# Design review of a nanobody against a Tomitella pyridoxamine 5'-phosphate oxidase family protein

The target was a pyridoxamine 5'-phosphate oxidase family protein from Tomitella, possibly a single domain of it. The site lay mainly on strands, where hydrophobic side chains sat among arginines and glutamates. All structures and binding outcomes here were computed rather than measured.

Target sequence: MTPEGTAADTTPTTLERALPRYGSAYLLTVSDAARPHVVEVSASLAAGLLEVGGHGRRSASNARARPEVTVLCPAVVPGGHALIVDGRASVAEDRLFLTVTRAILHRSGEPEASDVTAPGDAGRCVADCVELAFAHE

Starting nanobody: QVQLQESGGGLVQAGGSLRLSCAASGSIDSDYLVGWYRQAPGKQRELVAVIFGKGTVYADSVKGRFTISRDNAKNTVYLQMDSLRPEDTAVYYCNAQNVWDNGADYWGQGTQVTVSS

Predicted starting complex, target first:
């Protein structure tokens, strides 16, 4: 029996633990015209390989040409974290897989409303952002 | 350039087993997503199984009966097919994609699997 208080309040630290908490996912791809394309998808994880279902032909075409893509899972509750998974797409027939390169939990915040103290590189997490571990093996 | 050569196809009775091999001419290291696909006459080619690292994905129709595995030292990927059914009759193709280089996407010529009742 898992203690309810500790499990319910604990922010997950791995993608494997984070992903099942989300009820919806969106695949973001980039067209030849550099236009973002967004479609609701299903996402499931097997040892660092993320399978994306329901993405459609346009997403597959975009991902073949520009394989750096993102899956966004919106926050489940107001004020909660969204899950953002960056990866490189591999498309075979009508199946799409992501090799994960970065996974974060993100919640809106302003630097003045948070304890951001480190100089950041572009794309690094700051306040209200949690890097998640993942494994490809 | 990588060239893929499938082998191990043939005629087998329902309930039997076959093991397909996909040998690569160049290194297919841990950066490759490798998979088996099949195409029956008059049908679209469909996923059977893929492997990347320790991650595997199977089509629902073969889950529990087929096993994909990879031997990086031999540059070879295998598909063990057990409890074969007439519906598994198809040409089976190997595919290898480098996940960091979208131009590195290779297909074999296929091997025929025929399952008779």

Numbering is sequential along each chain, not an antibody scheme. Each mutant carried substitutions in the binder and was compared with the baseline, the best design up to that point.

Mutant 1. With leucine in place of Val57 (CDR2) and serine in place of Asp101 (CDR3), predicted binding was far weaker than for the baseline. Val57 had rested against target Glu51 and Phe97, while Asp101 only grazed target Arg88. The mutant had no reliable pose. The longer leucine may have crowded Phe97, but neither substitution was tested alone.

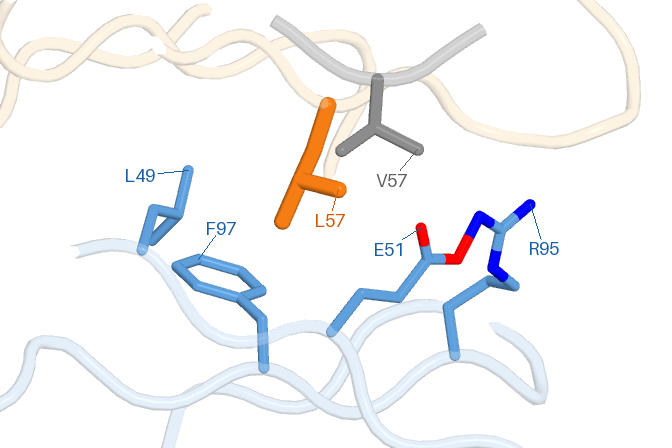
Leucine in place of Val57 near target Glu51 and Phe97, with the old side chain gray, the new one orange and the target blue. Dashes in these pictures mark polar contacts in a single prediction; the text goes by what most predictions agree on, which may be fewer bonds.

Mutant 2. Tyrosine in place of Leu33 (CDR1), with glycine in place of Asp101, severely impaired modelled binding. Leu33 had lain against target Leu49 and Phe97, and the mutant could not be placed with confidence. A bulky ring may have fitted that patch poorly, though glycine could also have loosened CDR3.

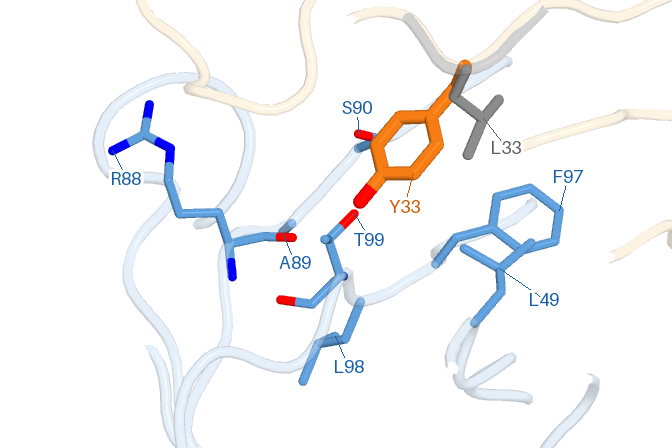
Tyrosine in place of Leu33, overlaid on the baseline pose near target Leu49 and Phe97.

Mutant 3. With threonine in place of Leu33, the binder was expected to bind far less tightly. This substitution alone left no dependable pose. Threonine is shorter and more polar, so it probably could not cover target Leu49 and Phe97 or support the neighbouring binder loops as leucine had.

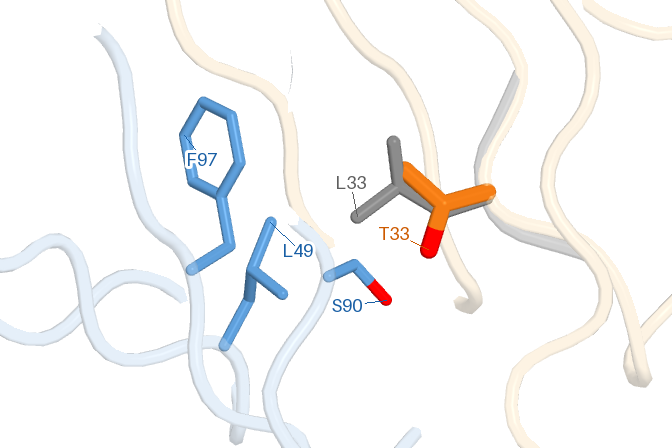
Threonine in place of Leu33, overlaid on the baseline pose near target Leu49 and Phe97.

Mutant 4. Alanine in place of Gly55 (CDR2) and asparagine in place of Asp105 (CDR3) left predicted affinity far higher. Gly55 had only brushed target Ala46 and Ala47, whereas alanine nestled against Ala46 and Leu49, plausibly filling a small hydrophobic gap. Position 105 made no lasting contact either way, but losing a negative charge may have suited this acidic target. Their shares could not be separated, and both entered the baseline.

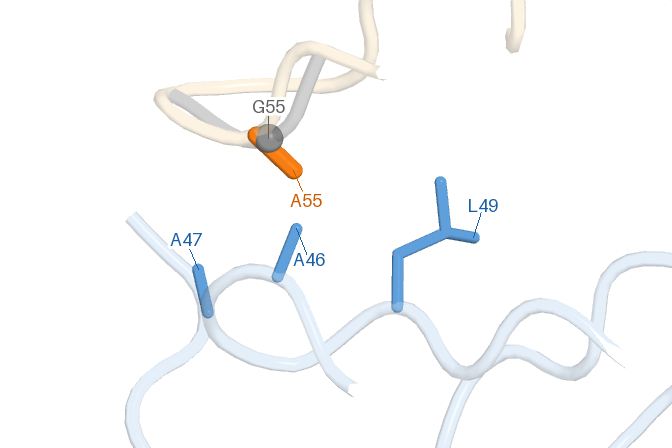
Alanine in place of Gly55 near target Ala46, Ala47 and Leu49.

Mutant 5. With serine in place of Gly53 (CDR2) and tyrosine in place of Val99 (CDR3), computed affinity fell sharply. Gly53 had skimmed target Glu137. Val99 had hydrogen-bonded through its backbone to target Arg88 and leaned on Thr99. No convincing pose remained. Tyrosine may have been too large for so close an approach, or the CDR2 turn may have needed glycine.

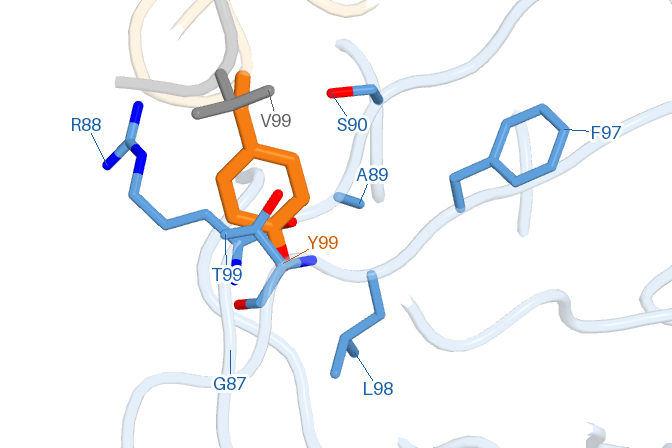
Tyrosine in place of Val99, overlaid on the baseline pose near target Arg88 and Thr99.

Mutant 6. For isoleucine in place of Leu33 and leucine in place of Ala55, modelled binding was far below the baseline. Both original residues had touched target Leu49, and the mutant found no settled pose. Both replacements were hydrophobic, which suggested that shape mattered at one or both positions.

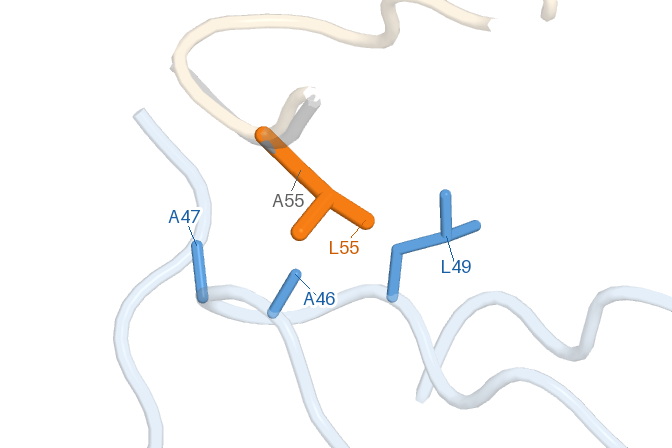
Leucine in place of Ala55, overlaid on the baseline pose near target Ala46 and Leu49.

Mutant 7. Asparagine in place of Ser30 (CDR1) did not appreciably alter predicted binding. Serine had made no lasting contact, and asparagine only just reached target Glu137, apparently too lightly to matter. Ser30 stayed.

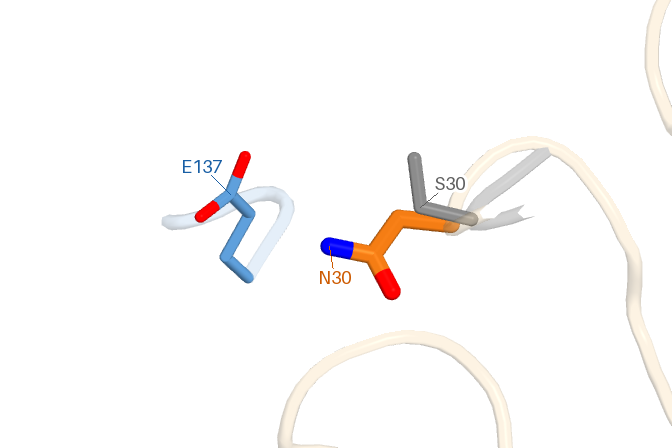
Asparagine in place of Ser30 near target Glu137.

Mutant 8. With glycine in place of Ala55 and tyrosine in place of Trp100 (CDR3), the binder was expected to bind less tightly. Trp100 had spanned target Arg88, Thr99 and Thr101, with a backbone hydrogen bond to Arg88. The smaller tyrosine kept only Thr101, and glycine gave up alanine's packing. The pose shifted, pulling binder Leu33 off target Leu49 and Phe97 and bringing binder Glu46 near the like-charged target Glu93. A new backbone hydrogen bond from binder Tyr58 to target Arg95 apparently did not compensate.

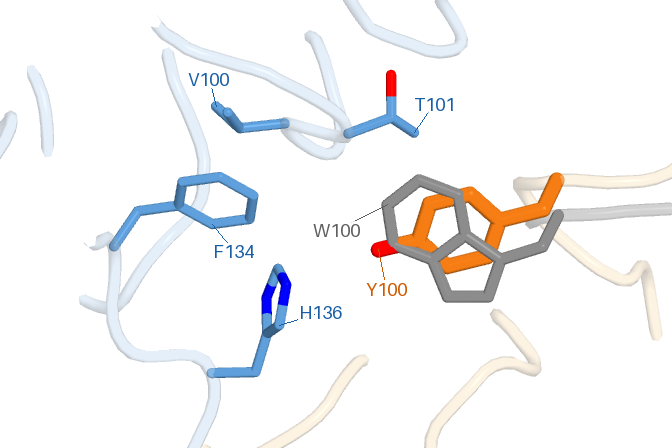
Tyrosine in place of Trp100 near target Thr101 and Phe134, with the baseline laid onto the mutant's pose.

Mutant 9. Arginine in place of Gly103 (CDR3) left predicted affinity higher. Neither residue held a steady contact, and binder Leu33 lost its contact with target Leu49, so the contacts did not explain the gain. Attraction to the acidic target or a stiffer loop were possibilities. Arg103 joined the baseline.

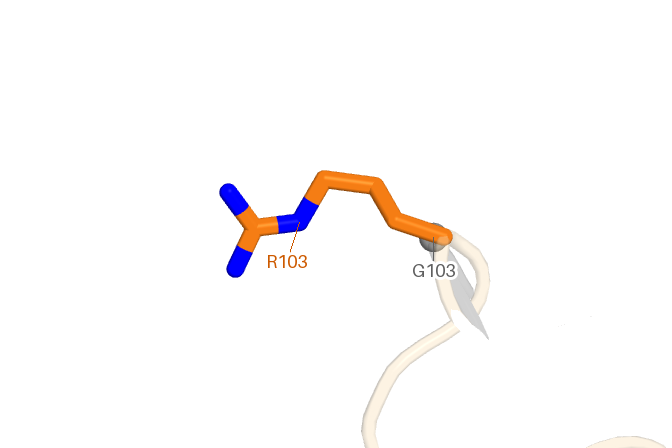
Arginine in place of Gly103, with no target residue close enough to draw.

Mutant 10. With tyrosine in place of Phe52 (CDR2) and alanine in place of Val57, modelled affinity fell steeply. Phe52 had packed against target Leu49 and Thr99; tyrosine kept Thr99 but traded Leu49 for His136. Ala57 still touched target Phe97. Binder Ala55 lost its packing on target Ala46, and binder Arg45 and Trp107 lost theirs on Glu93. The added hydroxyl or the smaller alanine may have unseated the hydrophobic centre.

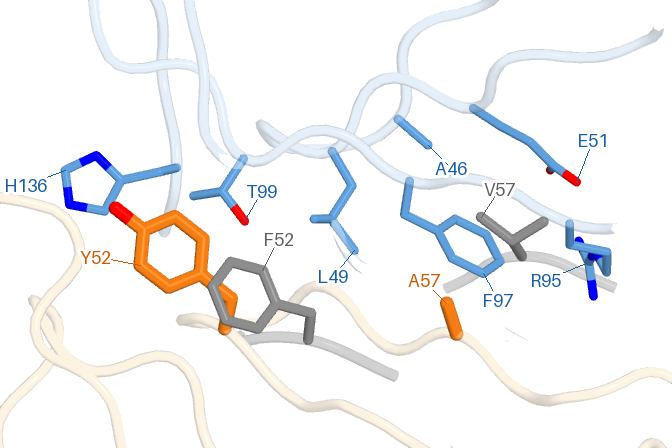
Tyrosine in place of Phe52 and alanine in place of Val57 near target Leu49, Phe97, Thr99 and His136.

Mutant 11. For serine in place of Leu33 and leucine in place of Ala55, predicted binding was much weaker. Leu33 had still touched target Phe97, and Ala55 had sat against Ala46 and Leu49, but the mutant gave no trustworthy pose. Serine probably shared threonine's shortcomings, and leucine may have overfilled the space at 55.

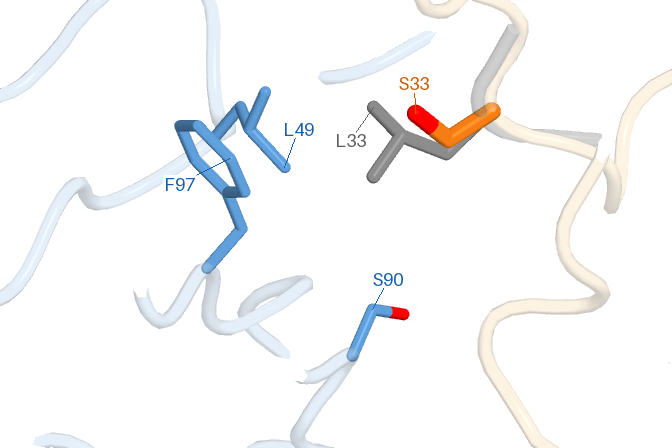
Serine in place of Leu33, overlaid on the baseline pose near target Leu49 and Phe97.

Mutant 12. Tryptophan in place of Gln97 and glutamine in place of Trp100, both in CDR3, greatly impaired computed binding. Gln97 had hydrogen-bonded to the backbone of target Val91, and Trp100 had covered Arg88, Thr99 and Thr101. The mutant's placement was uncertain. The exchange probably put bulk where a slim polar group fitted and removed it where a broad ring was useful.

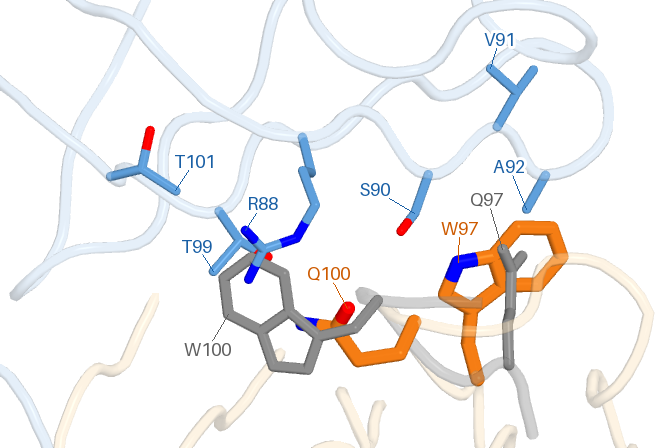
Tryptophan in place of Gln97 and glutamine in place of Trp100 near target Arg88, Val91, Thr99 and Thr101.

Mutant 13. With leucine in place of Phe52 and threonine in place of Asn102 (CDR3), the binder was expected to bind more tightly. Leucine kept the contacts with target Leu49 and Thr99, so these did not require a ring. Threonine replaced a hydrogen bond to the backbone of target Arg64 with packing against Pro67. Binder Val99 gained packing on target Arg88, while binder Leu33 and Trp107 left target Phe97 and Glu93, respectively. The pair may have let CDR3 seat better, and both were carried forward.

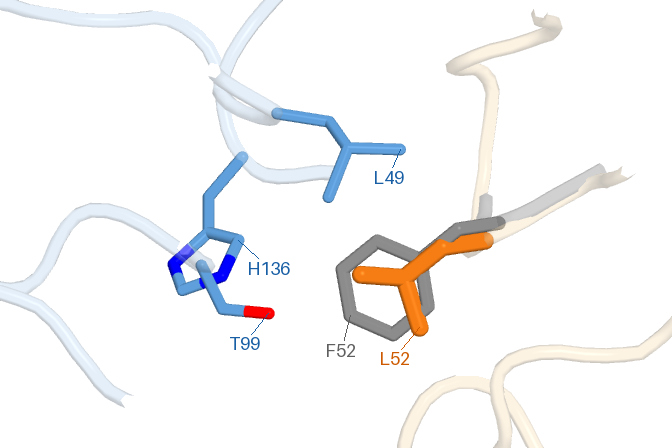
Leucine in place of Phe52 near target Leu49, Thr99 and His136.

Mutant 14. Histidine in place of Leu52 and glutamate in place of Val99 left predicted affinity far lower. The binder took a different pose. His52 abandoned target Leu49 and Thr99 for Gly79 and Arg107, and Glu99 left target Arg88 and Thr99 for Gly80 and His81. Both formed new hydrogen bonds, but polar groups probably suited the original, closely packed site poorly.

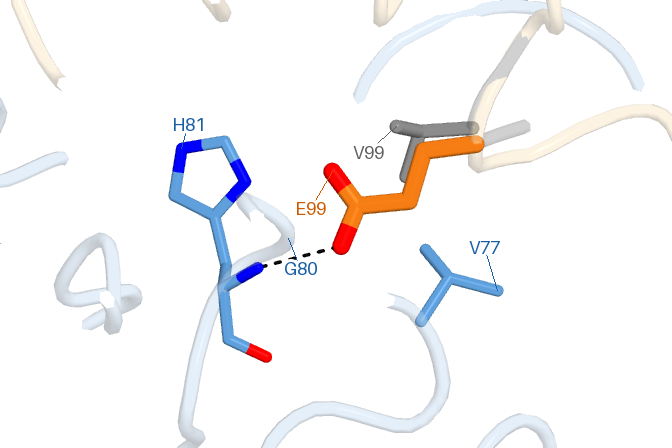
Glutamate in place of Val99 near target Gly80 and His81, with the baseline laid onto the mutant's pose.

Mutant 15. With asparagine in place of Ser30, now on the newer baseline, modelled affinity stayed about where it was. This time neither side chain held a contact with the target, and serine was kept.

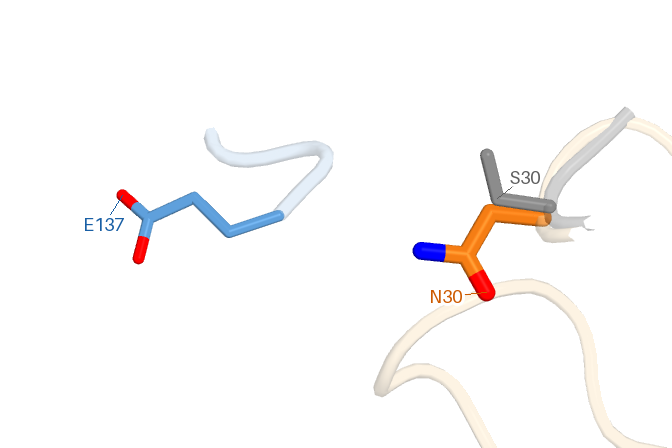
Asparagine in place of Ser30, shown with target Glu137.

Mutant 16. For valine in place of Ser30, predicted binding was roughly level with the baseline. Valine made no lasting contact either, suggesting that the position lay outside the working interface. The baseline stood.

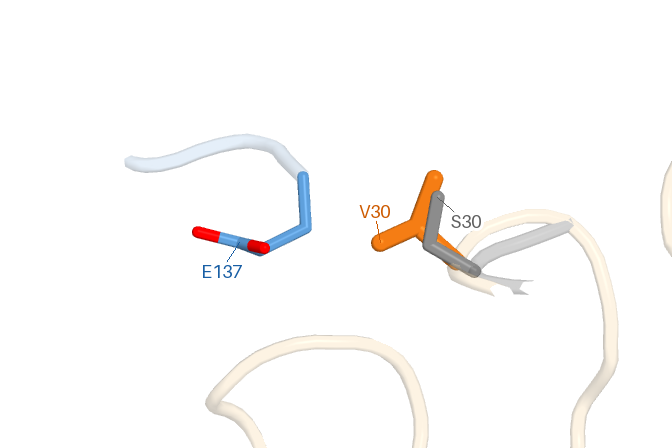
Valine in place of Ser30, shown with target Glu137.

The best design overall was mutant 13, which carried Leu52, Ala55, Thr102, Arg103 and Asn105. It had a confidently modelled interface and was predicted to bind far better than the starting nanobody.

Final sequence: QVQLQESGGGLVQAGGSLRLSCAASGSIDSDYLVGWYRQAPGKQRELVAVILGKATVYADSVKGRFTISRDNAKNTVYLQMDSLRPEDTAVYYCNAQNVWDTRANYWGQGTQVTVSS

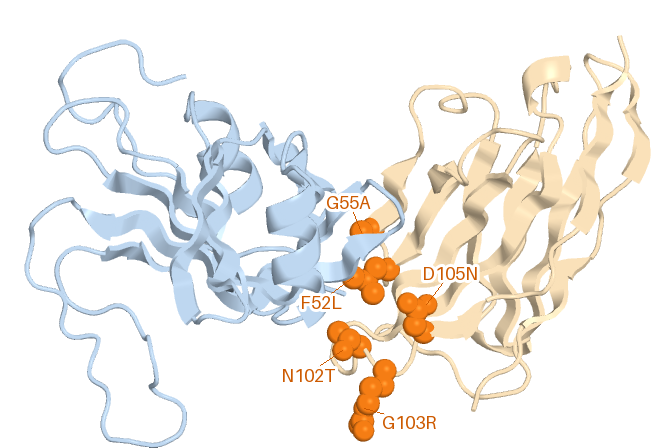
The final complex, with the target pale blue, the binder pale orange and side chains that differ from the start as orange spheres.

The predictions favored compact hydrophobic side chains across the centre of the site: binder Leu47, Val50 and Val57 on target Phe97, binder Leu52 on target Leu49 and Thr99, and a small alanine at 55 against target Ala46 and Leu49. In CDR3 they favored Val99 and the broad ring of Trp100, both hydrogen-bonding through their backbones to target Arg88, flanked by the polar Gln97 at the backbone of target Val91 and Thr102 on target Pro67. At the edges, binder Tyr37 covered target Ala92 and Glu93, binder Arg45 formed a salt bridge with Glu93, and binder Lys54 lay against target Glu137. A less negative CDR3 accompanied predicted gains, while position 30 tolerated the substitutions tried.

The predictions argued against replacing Leu33, even though it ended without a steady target contact. They also disfavored polar groups at 52, bulk at 55 or 97, resizing Val57, a large or charged residue at 99 and a smaller one at 100, although each of these warnings came from paired substitutions.